A minibinder against a bacterial nucleotidyl transferase domain

The starting design was a minibinder of 64 residues, modelled with its first strand paired against a strand of the target, a bacterial nucleotidyl transferase domain-containing protein, and its first helix lying alongside. All the structures and outcomes here were computed, and none was checked by experiment.

Target sequence: MKAMILAAGLGTRLRPLTDDRPKALVELAGRTLLDITLSRLRSFGVREVIINVHHRAEMIVEYLKKNDNFGMGIEVSREEILLDTGGGLKKAAYFFLRDPAEQPFIVHNVDVISTIDLALRAASGS

Starting design: LPPSHFLVRVFRPDGRPATAEDLEAVLDSFAAAGNRMEREDIPGENRAIARLPNGEYLEFRWNL

Structure prediction before any mutation:
Amino acid sequence: MKAMILAAGLGTRLRPLTDDRPKALVELAGRTLLDITLSRLRSFGVREVIINVHHRAEMIVEYLKKNDNFGMGIEVSREEILLDTGGGLKKAAYFFLRDPAEQPFIVHNVDVISTIDLALRAASGS
Amino acid sequence: LPPSHFLVRVFRPDGRPATAEDLEAVLDSFAAAGNRMEREDIPGENRAIARLPNGEYLEFRWNL
């Protein structure tokens, strides 16, 4: 199964940390948000991922190369203008369409802060 | 460490709205990779919540 990571979004609550780097390379507890997201997808058996990027795309490409793509098949979708989620998905659609079209795929946002808040609410609400 | 929760959206490659059967195919793929999940579907919404063995929550959303 393939996945897409949405890494072009703004982490406005993470400024100034995002002033000089993409949100995907912001660190939480010594790990990048991208590392955390890729590790989750890998644990689910995902082996092939496309990542949309906009600002500082070269930093993400260099980071992935330095880490040997975390042992995954990774492609980068470079958006020269910032697209919305639908536009980013359409631009990346080739990555999913080159396989037999009967498999669904998943999309995962790089978003750690709201994940903590939602997990606390879900645990209390059962 | 506090439990974490993350969102996964399910899509079809042909661009048609994803269905509950597409969610089942995703869950089957996760199970084949060794991931046991207990899920609770949320009635009236295209949402399901699964608890991972490590205490994290995974929320699935798909289109009608």

Along the paired strands, binder R9 and F11 made backbone hydrogen bonds with target V107 and F105. The F11 ring lay against target L89, F105 and V107, while binder V8 touched target I106 and H108. In the loops at either end, binder F6 met target R40 and H108, and binder P13 met target Q103 and F105. The binder's helix covered target M1, P104 and I106. Target F44 was surrounded by binder F30, A33, N35, M37, L52 and L58, and target R40 formed a salt bridge with binder E56.

Each mutant was made from the best design so far, the parent sequence, and compared with it. Mutations always refer to the binder.

The first mutant combined V10L and E40N, and the modelled interface was about as good as before. In the first strand, leucine only grazed target P104, F105 and I106, as valine had. Binder position 40, in the second strand, had no lasting contact with either side chain. Some neighbouring contacts shifted, to no net effect, and the parent sequence stayed.

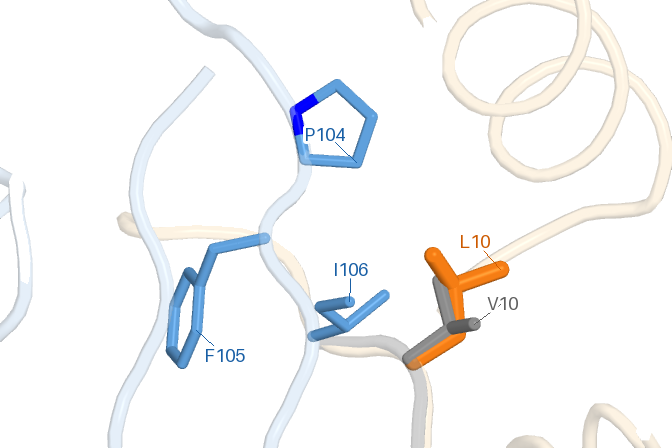
V10L beside target P104, F105 and I106, with the old side chain in gray, the new one in orange and target residues in blue. These views use one predicted model apiece and draw its polar contacts as dashes; some don't hold up in repeat predictions, and the text doesn't count them.

With F6I and F11P, the predicted effect was strongly negative. The mutant could not be placed reliably on the target and was dropped. Proline lacks the backbone NH used in strand pairing, and at position 11 it also removed the ring that had covered target L89, F105 and V107. That is a likely cause, although the loss of the aromatic ring at loop position 6 was not tested separately.

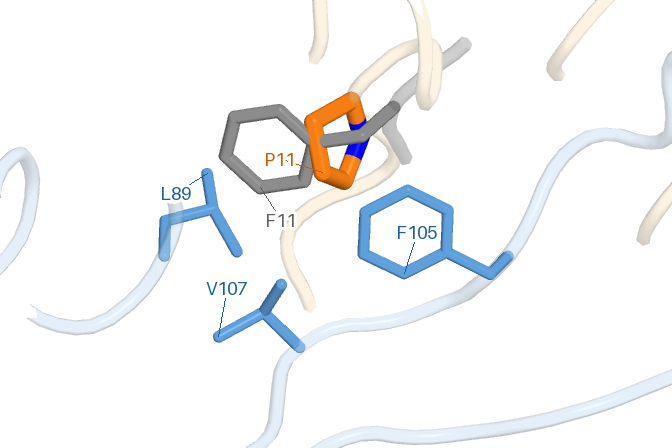
F11P with target L89, F105 and V107.

The next mutant carried F11Y, F30A, E40Y and E56K, and it was predicted to bind worse. No dependable pose emerged. Alanine removed most of a helix side chain that had touched target M1, F44 and I106, and lysine put a positive charge where glutamate had paired with target R40. Either could have hurt, but their effects could not be separated from those of the two tyrosines. The set was discarded.

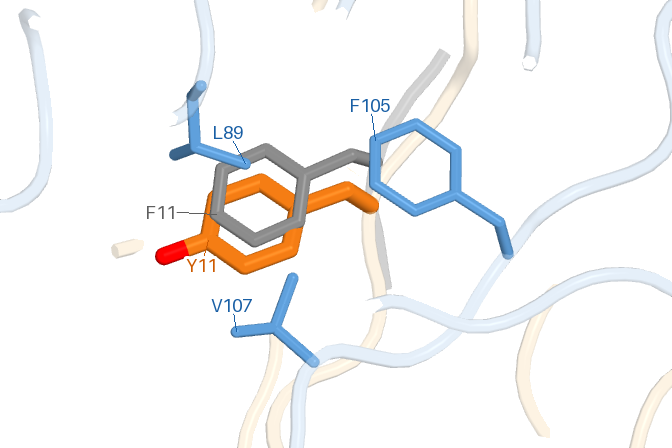
F11Y with target L89, F105 and V107.

S4E, in the binder's opening loop, left the score essentially level. Serine had brushed target T115, and glutamate brushed target R40, S114 and L118. Despite the nearby arginine, no salt bridge appeared, which suggests that this position was too peripheral to matter much. Serine was retained.

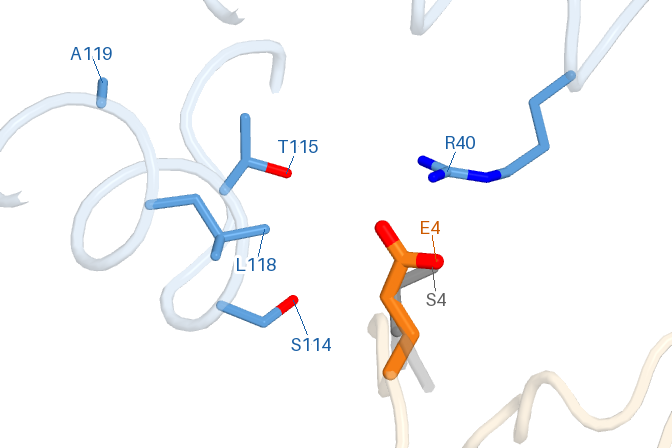
S4E with target R40, S114, T115, L118 and A119.

When F6W and R12L were made together, the modelled interface improved. Tryptophan kept the contacts with target R40 and H108 and extended to I36, V112 and T115. In the loop after the first strand, R12 had only skimmed target F105, whereas leucine settled against target P104. Binder P13 also gained contacts with target F96, L97 and A101. Broader nonpolar packing at both ends of the strand could explain the gain, though neither mutation can claim it alone. This became the parent sequence.

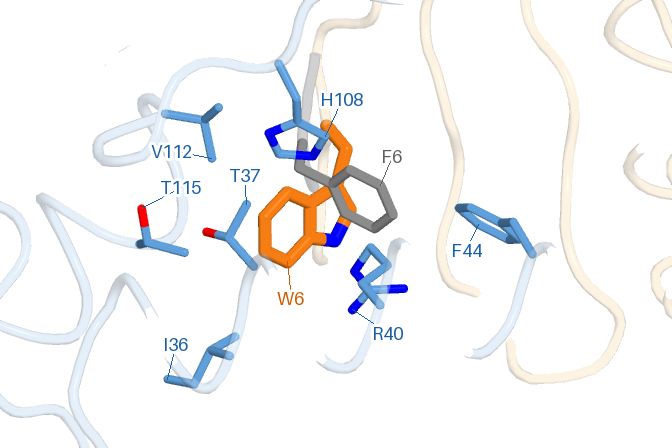
F6W with target I36, T37, R40, F44, H108, V112 and T115.

S29E, in the first helix, was inferior by the score. Serine had been at the fringe of target M1 and F44. Glutamate lay against M1 and hydrogen bonded to its backbone, but binder D22 lost its contact with target P104. Perhaps the longer, charged side chain nudged the helix out of place. The new hydrogen bond brought no overall benefit, and the mutation was left behind.

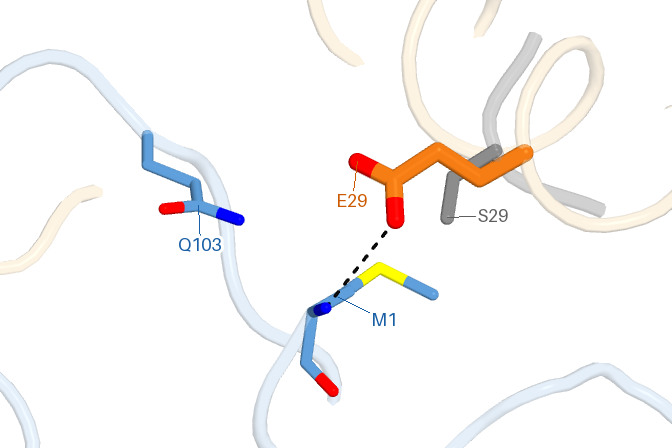
S29E with target M1 and Q103.

E56L, in the fourth strand, had a neutral predicted effect. The salt bridge to target R40 gave way to leucine packing against R40 and F44, while binder W6 lost target I36, and binder P13 and D14 lost target A101. The salt bridge therefore seemed replaceable, at least by a side chain that could rest on the nonpolar part of the arginine. The parent sequence kept its glutamate.

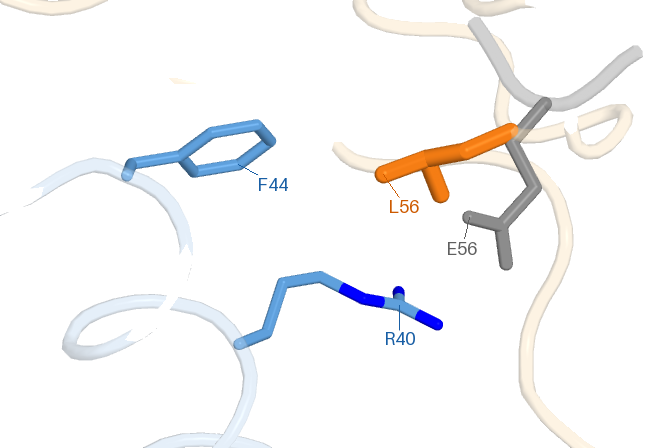
E56L with target R40 and F44.

The pair L1A and D14N also scored about the same as the parent sequence. The binder's first residue had no persistent contact in either form. At loop position 14, aspartate's contact with target A101 was exchanged for a hydrogen bond from asparagine to target E102, and binder P13 lost A101 as well. This looked like an even trade, and neither mutation was kept.

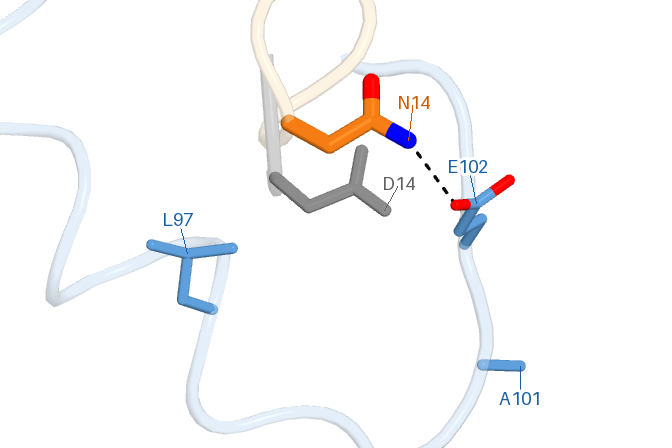
D14N with target L97, A101 and E102.

With D22L and L52F, the modelled interface deteriorated sharply, and the binding pose became uncertain. D22, in the helix, had rested on target P104, and L52, in the third strand, on target F44. Phenylalanine may have crowded the cluster around F44, or the helix may have needed its aspartate. Both were rejected, with the cause unresolved.

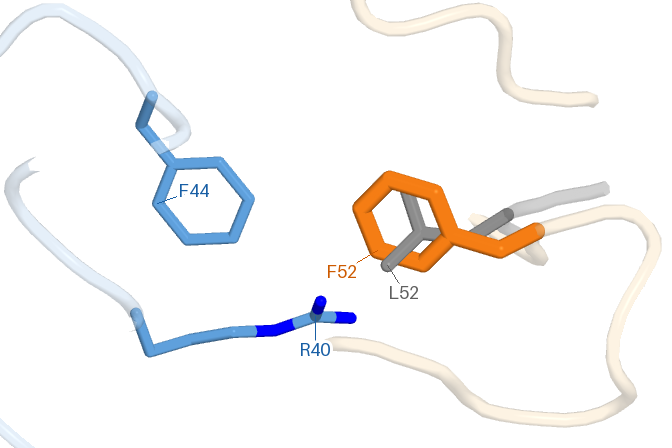
L52F with target R40 and F44.

Next came W6P, F11Y, P13A and R16K, and this mutant was predicted to bind better. Of tryptophan's contacts, proline kept only target R40. Tyrosine preserved the packing on target L89, F105 and V107 and the backbone bond to F105. Alanine retained target F96 and L97 but gave up A101, Q103 and F105, and lysine lost the faint contacts of R16 with target A101 and E102.

The contacts did not explain this gain, since they shrank. Proline might have stiffened the opening loop, but no mutation was isolated. The result did show that a large residue at position 6 was dispensable, and that tyrosine at 11, part of an earlier losing set, could be accommodated. All four entered the parent sequence.

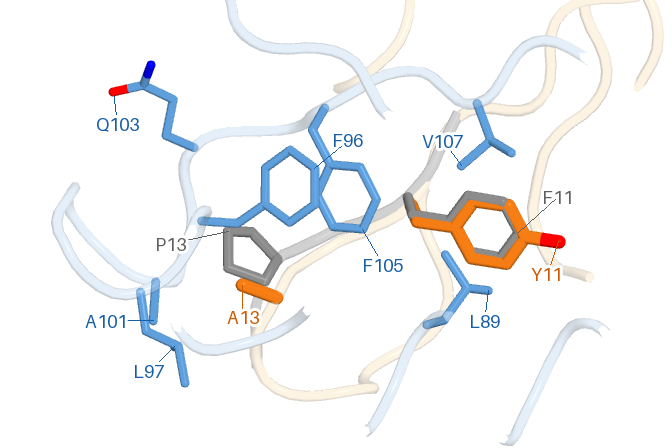
P13A and F11Y with target L89, F96, L97, A101, Q103, F105 and V107.

Y11R alone had a large negative predicted effect, leaving no credible pose. Tyrosine had filled a hydrophobic patch formed by target L89, F105 and V107. Arginine can make the same backbone bonds, so the likely problem was its side chain, a flexible, charged group in a place suited to an aromatic ring. Tyrosine stayed.

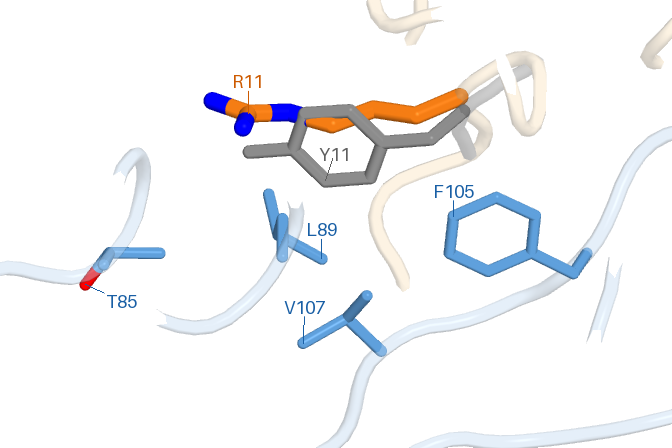
Y11R, laid onto the parent sequence's pose, with target T85, L89, F105 and V107.

The mutant with A13L and E56Q was far inferior by the score and had no well-defined placement. A13 had sat against target F96 and L97, while E56 by then made only slight contact with target R40. Since position 56 had earlier tolerated leucine, suspicion fell more on position 13, where the compact proline and alanine had fitted and leucine may have been too bulky. That remained an inference, and both mutations were dropped.

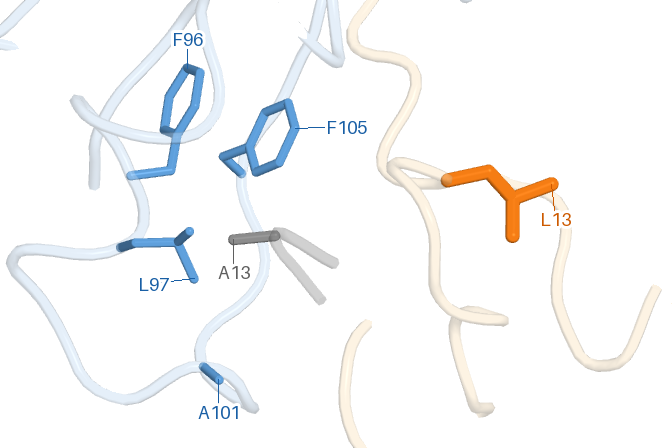
A13L, laid onto the parent sequence's pose, with target F96, L97, A101 and F105.

L12I with N35V was predicted to bind much worse, again without a trustworthy pose. Both lay in loops. L12 had packed against target P104, and N35 had touched target F44 and hydrogen bonded to the backbone of target S43. Valine's side chain cannot make that bond, and both new residues branch close to the backbone, which may have strained the loops. The parent sequence was unchanged.

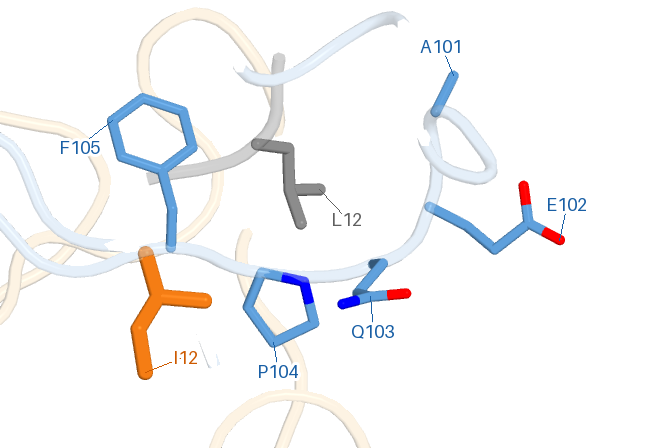
L12I, laid onto the parent sequence's pose, with target A101, E102, Q103, P104 and F105.

Under P6F, Y11R, V26A and M37Y, the modelled interface deteriorated greatly. The binder adopted a different pose. R11 left the hydrophobic patch, forming a salt bridge with target D117 and backbone bonds with target L118 and L120. A26 touched L118 in place of target M1, P104 and I106. Y37 lost methionine's contact with target F44, and F6 touched target R40 and S114. The move fitted the earlier sign that arginine did not suit the patch, though the other mutations may have contributed. None was carried forward.

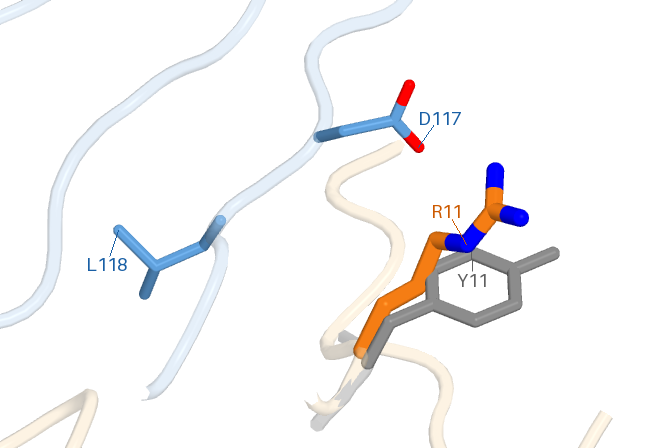
Y11R with target D117 and L118, the parent binder laid onto the new pose.

For F30I, in the first helix, the predicted effect was positive. Phenylalanine in the parent sequence had contacted target F44 and I106, and isoleucine contacted F44 and M1. Binder R9 recovered a hydrogen bond to target N109, while binder D14 lost target A101. This gain belonged to a single mutation. Plausibly, a smaller but still substantial hydrophobic side chain let the helix and strand seat more comfortably. The mutant became the parent sequence.

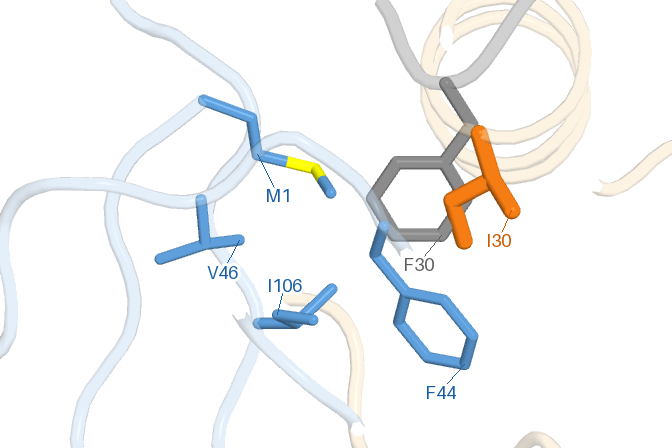
F30I with target M1, F44, V46 and I106.

With V10I and L12A, predicted binding was far worse, and the pose could no longer be assigned with confidence. Both original residues had packed against target P104. Alanine probably left too little side chain at position 12, although isoleucine may also have crowded the strand at position 10. Neither was adopted.

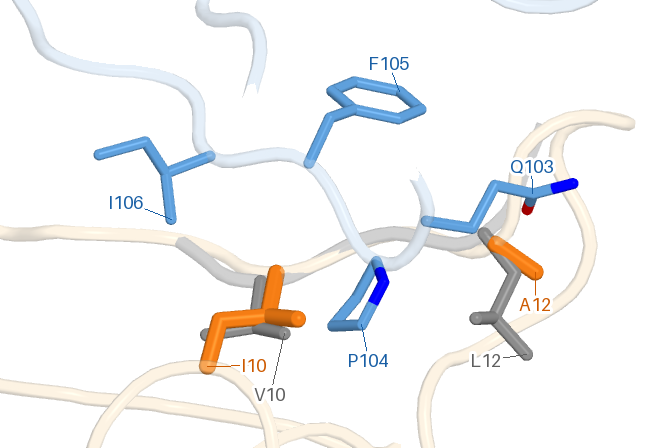
L12A and V10I, laid onto the parent sequence's pose, with target Q103, P104, F105 and I106.

The best design overall was the F30I mutant, which differed from the start by F6P, F11Y, R12L, P13A, R16K and F30I. It was far superior to the starting design by the score, and its interface was predicted with confidence.

Final design: LPPSHPLVRVYLADGKPATAEDLEAVLDSIAAAGNRMEREDIPGENRAIARLPNGEYLEFRWNL

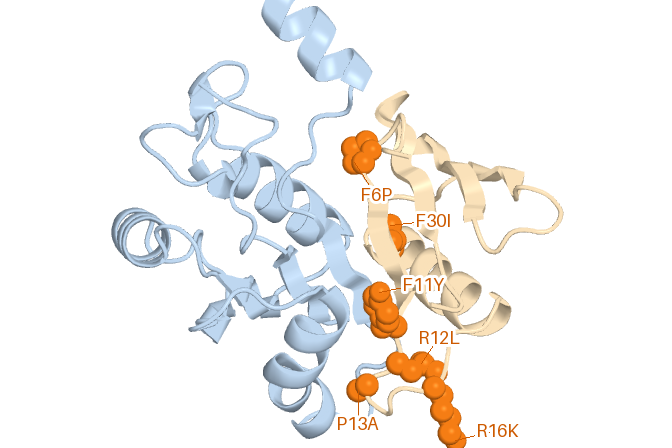
The whole final complex, with the target in pale blue, the binder in pale orange and the side chains that differ from the start as orange spheres.

For this target, the predictions favored a binder strand paired through positions 9 and 11 with target V107 and F105, with an aromatic ring at 11 covering L89, F105 and V107. They favored leucine at binder position 12 against target P104 and a compact residue at 13 against target F96 and L97, though that evidence came from combined mutations. Around target M1, F44 and I106, they favored moderately sized hydrophobic side chains, with isoleucine preferred to phenylalanine at binder position 30, supported by V26, M37, L52 and L58. The best model also kept binder N35 bonded to the backbone of target S43.

Binder positions 1, 4, 14 and 56 tolerated some change, and position 6 did not need to be large. The predictions argued against arginine at 11 and glutamate at 29 and, less directly, against proline in the paired strand, bulk at 13 or 52, and alanine at 12. Extra contacts alone were no guarantee of a better modelled interface.